# Reshaping a minibinder for CSON001848

Our target was the CSON001848 protein from Culicoides.

Target sequence: MENNENTSSPLNTKSAVKEQLKKFYFTEKDRLDSFKHWPFDDKSPCNIAKMAEAGFFWCGNEREIDSAACFLCNKHLDGWEEEDDPWLEHSKHAPQCLFAKTGKPEGELTVEEILNIFETMLKNFVERKFTGEKMLVKKMVEQKRKELTKSMFR

Starting binder: MRRDEDKLESDEEKELKARVRRLKDDLKDESKLVYELFIEKAEELFSKDDDDPDGRDRKELLERFRKRWLKLFGDYREDYPHEAVELEELPP

Structure prediction before any mutation:
């Protein structure tokens, strides 16, 4: 008989949510750790450290080794060139991104900027977590409405 | 008995309502955990600087974030526990 029920429920739940939050890459360290393979070294302006600082996490694979995305706005960028500046590319391609607008590392963010980012991250978390369920519920409501409409018109 | 079908609510309609209720309950429970984890991350960012020149204030962050959290879920006031007073009394 193994473990199971003796795990503290609040501790296990909090740990599970914490693991899910790591996949949102909202800290610079989480983004830095995501870069398993990146084609540019420390000499490049778009090195791993600068990419993570500018809000990017690595979402590539063996075929698309330079695919990266923003933790906040989810803008995906590839086709990086050695001389690219991650902050410039971020703001150029996603001018509405709250993090790109700050243009600064997480440690330099003001209270107001942090509050705006956390609120957006919370909205992203809720939406991602429940998007599938919301779509299912919406479909069931629409189907029921169609059934009621047919009954009324015969 | 046809109108009794409308009044009876179909099995699909009952299932839909149950799923919506479960989604609301799950959202409420998980969002409290997410709130706590965001506060931990914010404290990590602020604790790195005893004399931060931009004047960051953990107490201010917690209070402003709590207000935005309540506003974000405030449309579900009966879904958000009245123990929101306890959130106001949380230590820094």
């Amino acid at each position: 008989m193994e473990n199971n029920e003796n795990t503290s429920s609040p501790l296990n739940t909090k740990s599970a949510v914490k693991e899910q939050l790591k996949k949102f890459y909202f800290t610079e360290k989480d983004r830095l750790d995501s870069f398993k393979h990146w084609p540019f070294d420390d000499k490049s302006p778009c090195n791993i450290a600068k990419m993570a600082e500018a809000g990017f996490f690595w979402c590539g694979n063996e075929r698309e080794i330079d695919s990266a995305a923003c933790f906040l706005c989810n803008k995906h960028l590839d086709g990086w060139e050695e001389e690219d500046d991650p902050w410039l590319e971020h703001s150029k391609h996603a001018p509405q991104c709250l993090f790109a607008k700050t243009g600064k590392p997480e440690g330099e963010l003001t209270v107001e900027e942090i509050l705006n980012i956390f609120e957006t991250m919370l909205k992203n978390f809720v939406e991602r977590k429940f998007t599938g369920e919301k779509m299912l519920v919406k479909k069931m409501v629409e189907q029921k409405r169609k059934e009621l409409t047919k009954s009324m018109f015969r | 008995m046809r109108r009794d079908e409308d009044k009876l609510e179909s099995d699909e309609e009952k299932e839909l309502k149950a799923r919506v209720r479960r989604l609301k309950d799950d959202l409420k429970d998980e969002s409290k955990l997410v709130y706590e984890l965001f506060i931990e991350k914010a404290e990590e960012l602020f604790s790195k600087d005893d004399d931060d020149p931009d004047g960051r204030d953990r107490k201010e962050l917690l209070e402003r974030f709590r207000k935005r959290w309540l506003k974000l879920f405030g449309d579900y006031r009966e879904d958000y526990p009245h123990e929101a007073v306890e959130l106001e009394e949380l230590p820094p």

However plausible they seem, these structures and binding effects were predicted, never measured.

## 1. Binder positions 37 and 80

We began with tyrosine in place of Leu37, in the first helix, and leucine in place of Tyr80, in a loop. Predicted engagement of the target intensified. The starting binder had no reliable placement; now Tyr37 rested against target Leu21, and Leu80 against target Lys134. Either replacement could have been responsible. This candidate became the reference, our best design so far.

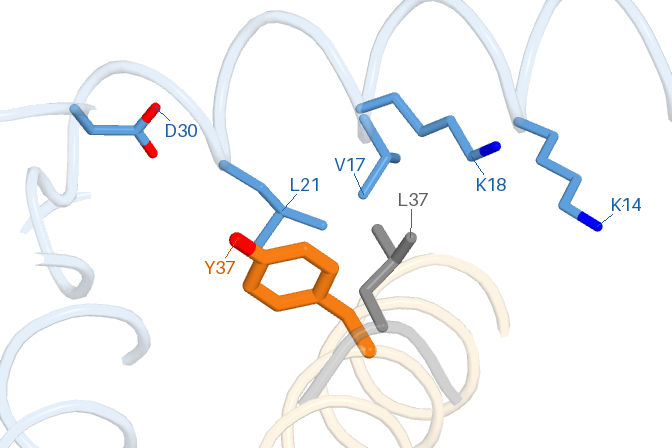
Tyrosine (orange) in place of Leu37 (gray), with target residues including Val17, Lys18 and Leu21 (blue). Here and below, any dashes link polar atoms that lie close in one sampled model; a bond that most other predictions lack is treated as absent in the text.

## 2. Binder positions 19 and 23

With isoleucine in place of Arg19 and arginine in place of Leu23, both in the first helix, the modelled target was engaged about as well as by the reference. The salt bridge to target Glu133 passed from position 19 to 23, while Ile19 met target Met140. Perhaps the trade balanced out. Neither replacement was kept.

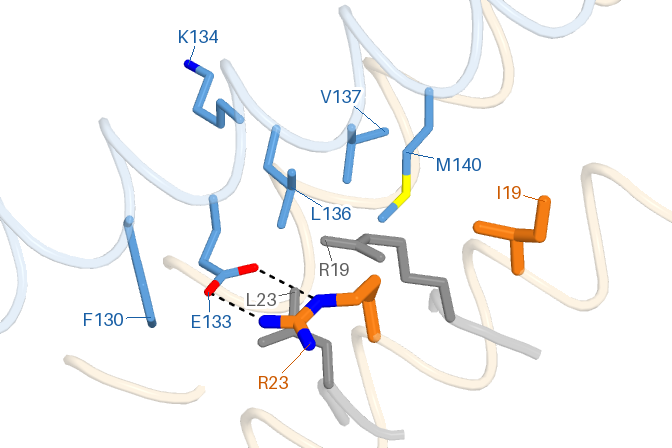
Isoleucine in place of Arg19 and arginine in place of Leu23, near target Phe130, Glu133 and Met140.

## 3. Binder positions 23 and 38

Next came arginine in place of Leu23 with tyrosine in place of Phe38, along the same helix. As a result, predicted affinity decreased. Phe38 had nestled among hydrophobic target residues, including Phe118, Met121 and Leu122. This candidate could not be placed reliably, so contacts could not apportion the blame. The reference stood.

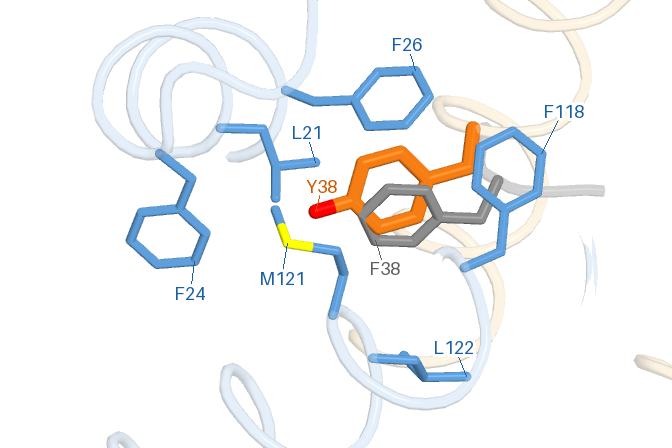
Tyrosine in place of Phe38, near target Phe118, Met121 and Leu122.

## 4. Binder position 45

With arginine in place of Leu45, in the first helix, the binder's computed hold tightened. Leucine had lain against target Phe26, Glu106 and Ile114; arginine hydrogen-bonded to the target backbone at Gly107 and Leu109. Its long reach and hydrogen-bond donors probably suited that stretch. This became the reference.

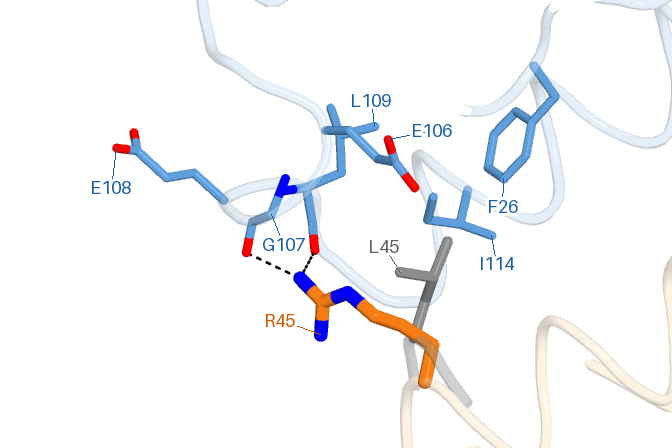
Arginine in place of Leu45, near target Glu106, Gly107 and Leu109.

## 5. Binder positions 46 and 72

This candidate carried leucine in place of Phe46, in the first helix, and glutamine in place of Leu72, in the second. Its predicted binding was impaired. Position 46 kept target Val111 but lost Thr110 and Ile114; position 72 lost target Leu122 and only grazed Lys123. Thinner hydrophobic packing at either site could explain the setback, and both replacements were dropped.

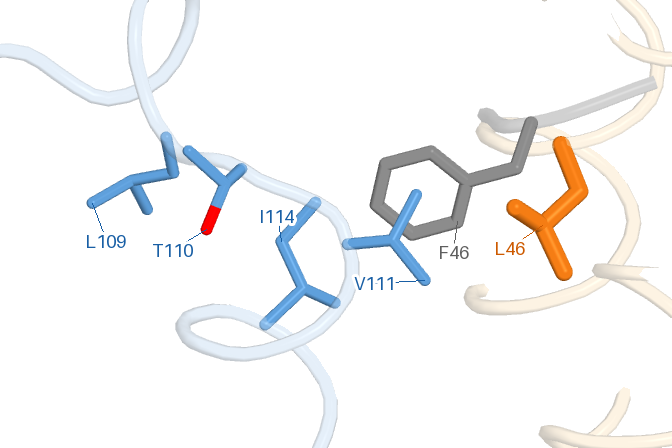
Leucine in place of Phe46, near target Thr110, Val111 and Ile114.

## 6. Binder position 30

What about alanine in place of Glu30, in the first helix? Predicted engagement waned sharply. Glutamate had touched target Val17 and Phe125 and formed a salt bridge with Lys129. Alanine offered neither reach nor charge, plausibly why no dependable binding arrangement emerged. Glu30 stayed.

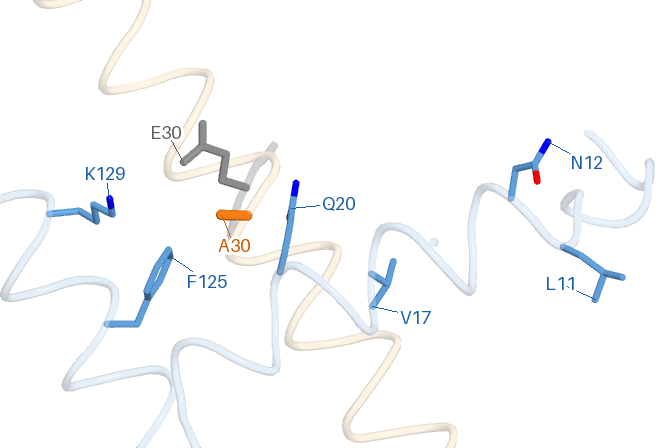
Alanine in place of Glu30, near target Val17, Phe125 and Lys129.

## 7. Binder position 50

With histidine in place of Asp50, in a loop, the modelled target was engaged far better than by the reference. Neither residue made lasting contact with the target. Elsewhere, packing rearranged, with binder Tyr37 gaining target Val17 and binder Phe38 gaining target Leu21 and Phe26, but that hardly explained so large a gain. His50 was carried forward.

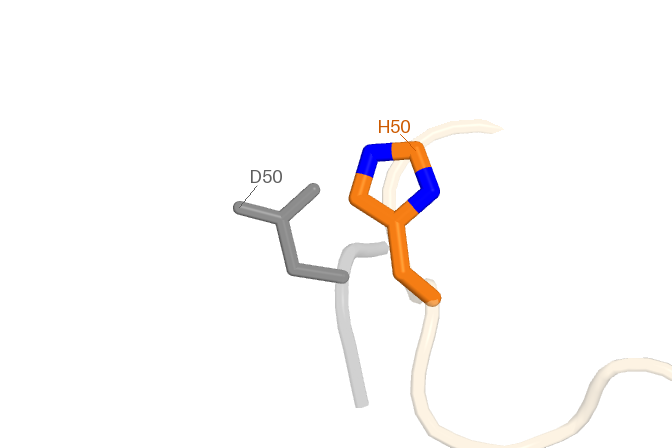
Histidine in place of Asp50, with no target residue close enough to show.

## 8. Binder positions 49 and 91

Then came asparagine in place of Asp49 and leucine in place of Pro91, both in loops. Expected affinity decreased steeply. Neither original residue had touched the target consistently; the newcomers merely brushed target Val111 and Lys144, respectively. The binder shifted, and its Leu16, Leu23 and Glu30 each lost some packing, a possible cause. The reference stood.

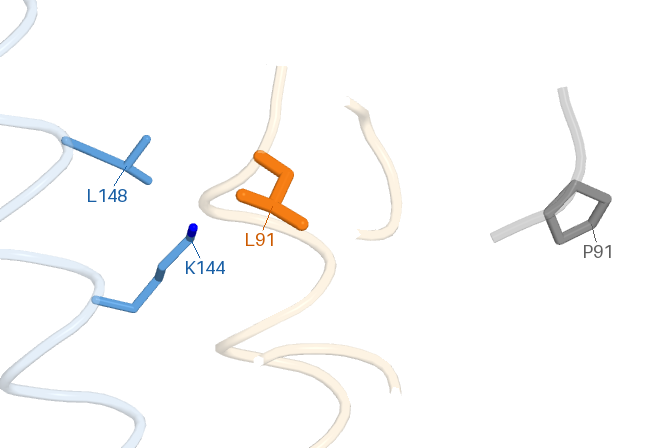
Leucine in place of Pro91, near target Lys144 and Leu148, with the old binder overlaid on the new pose.

## 9. Binder positions 34 and 38

With alanine in place of Val34 and tyrosine in place of Phe38, a turn apart in the first helix, the predicted hold tightened. Position 34 traded target Leu122 for Leu21 and kept Phe125. Tyr38 retained its predecessor's hydrophobic neighbours except target Phe26. Recall that Tyr38 accompanied a loss in candidate 3: perhaps alanine now made room for it, although neither replacement was tested alone. Both entered the reference.

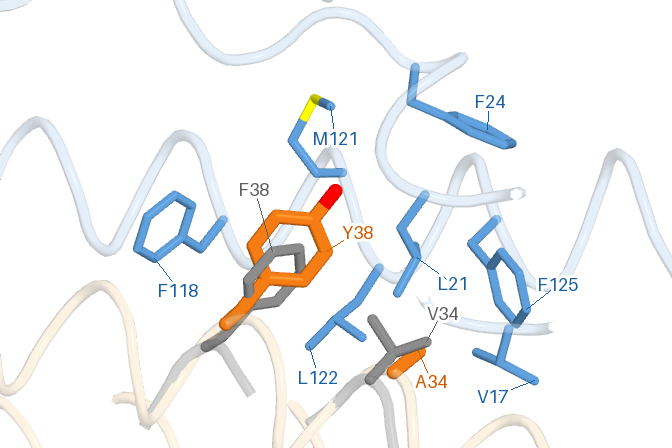
Alanine in place of Val34 and tyrosine in place of Phe38, near target Leu21, Phe118 and Phe125.

## 10. Binder position 42

The candidate with methionine in place of Ala42, in the first helix, showed impaired binding in the prediction. Both residues touched target Phe118, so the extra bulk found no new partner, while binder Lys41 lost contact with that ring. Crowding was a plausible cause. Ala42 stayed.

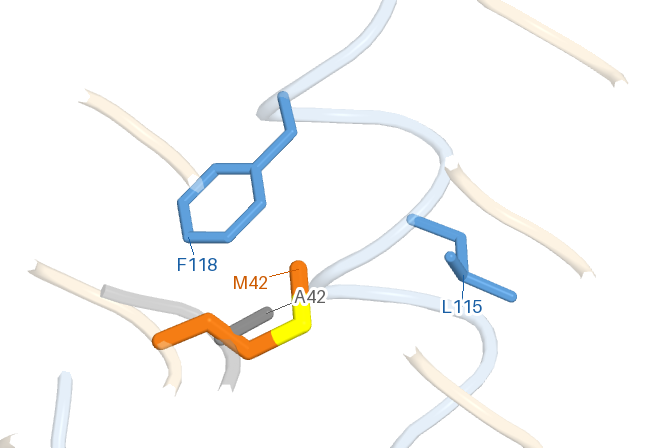
Methionine in place of Ala42, near target Leu115 and Phe118.

## 11. Binder position 5

With asparagine in place of Glu5, early in the first helix, predicted engagement persisted essentially unchanged. Neither side chain settled against the target, so the charge probably mattered little. The reference remained.

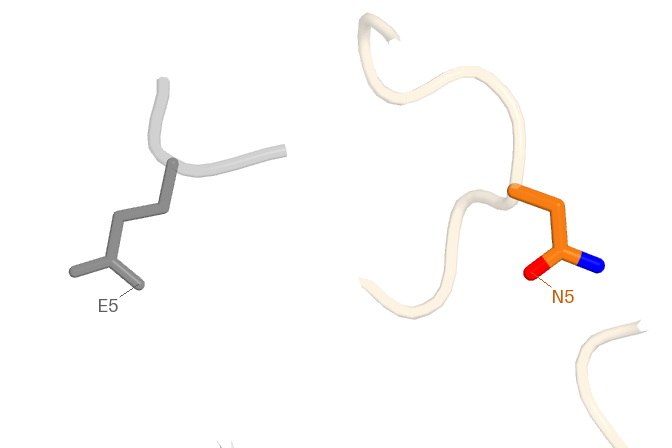
Asparagine in place of Glu5, with the old binder overlaid on the new pose and no target residue nearby.

## 12. Binder position 90

With phenylalanine in place of Leu90, in a loop, the modelled target was engaged about as well as before. Leucine's contact with target Met152 disappeared, and the ring found no steady partner, suggesting that contact was dispensable. The replacement was not kept.

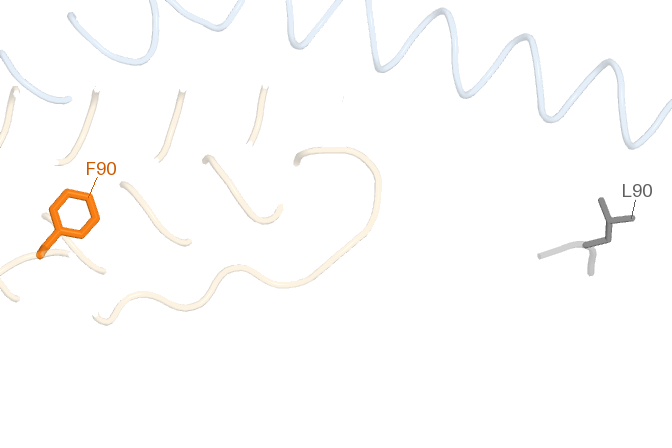
Phenylalanine in place of Leu90, with the old binder overlaid on the new pose and no target residue nearby.

## 13. Binder position 23

Here the first helix received arginine in place of Leu23 alone. Predicted affinity decreased greatly. Leucine had lain against target Phe130, Glu133 and Lys134. Arginine left Phe130 and Lys134, touched target Leu136 and formed a salt bridge with Glu133, while binder Arg19 lost its own. The arginines may have competed, which would fit the neutral result of candidate 2, where Arg19 was absent. Leu23 stayed.

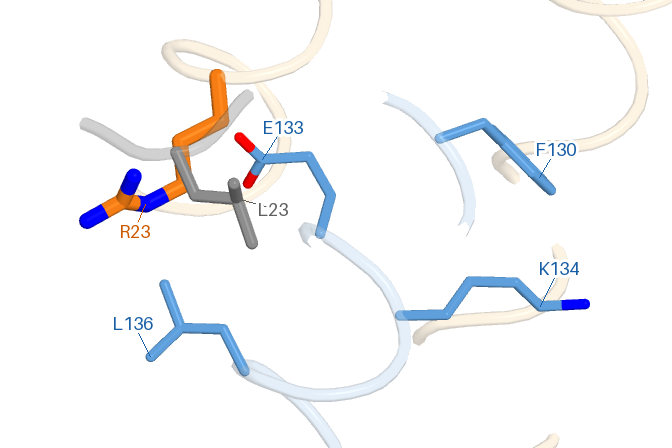
Arginine in place of Leu23, near target Phe130, Glu133, Lys134 and Leu136.

## 14. Binder position 83

With histidine in place of Glu83, in a loop, the computed hold loosened drastically. Neither residue had a stable target partner. Binder Val20 lost target Val137 and binder Arg19 gained target Met140, but these small changes left the drop unexplained. Glu83 was retained.

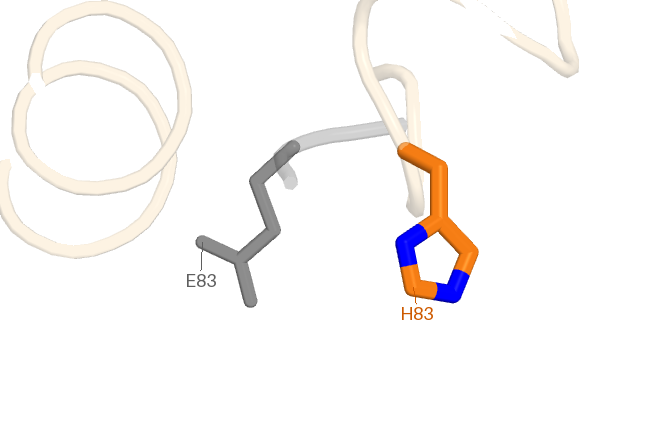
Histidine in place of Glu83, with no target residue close enough to show.

## 15. Binder position 62

For phenylalanine in place of Leu62, in the second helix, predicted binding was about unchanged. Leucine had skimmed target Leu115; the larger ring settled against both it and Val111. Losses elsewhere, including binder Tyr76 against target Phe130, may have offset that gain. The reference stood.

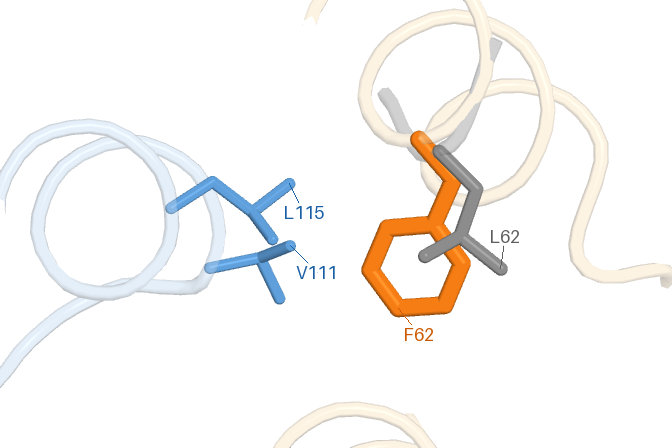
Phenylalanine in place of Leu62, near target Val111 and Leu115.

## What the predictions favored

Candidate 9 was the best overall, with far better predicted binding than the start. It carried Ala34, Tyr37, Tyr38, Arg45, His50 and Leu80.

Final binder: MRRDEDKLESDEEKELKARVRRLKDDLKDESKLAYEYYIEKAEERFSKDHDDPDGRDRKELLERFRKRWLKLFGDYREDLPHEAVELEELPP

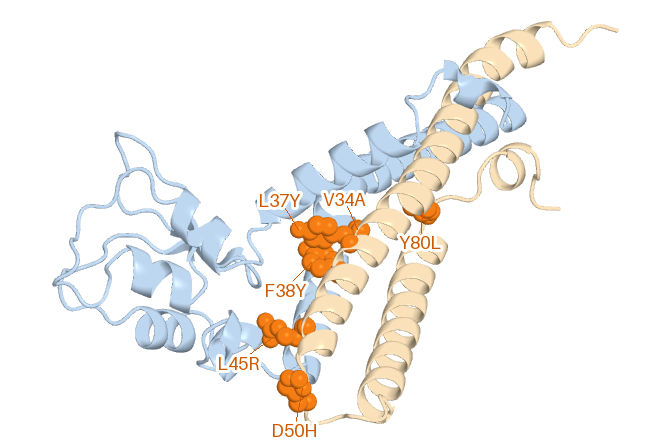
The final complex, with the target pale blue, the binder pale orange and side chains differing from the start as orange spheres.

So what did this target want? The predictions favored nonpolar and aromatic side chains against its hydrophobic helical surface: binder Ala34, Tyr37 and Tyr38 around target Leu21, binder Phe46 against target Val111, and binder Leu23 against target Phe130. From the binder's second helix, Phe65 and Trp69, never varied, covered target Leu122, while binder Leu72 met target Lys123.

Around that core, they favored long polar side chains with partners: binder Glu30 with target Lys129, binder Arg19 with target Glu133, and binder Arg45 with the target backbone, finally at Glu106 and Leu109. They also preferred binder His50 and Glu83, for reasons the contacts did not reveal.

On the binder, the predictions argued against trimming Glu30 to alanine, enlarging Ala42 to methionine, adding Arg23 beside Arg19, and the paired replacements at 46 and 72 or at 49 and 91.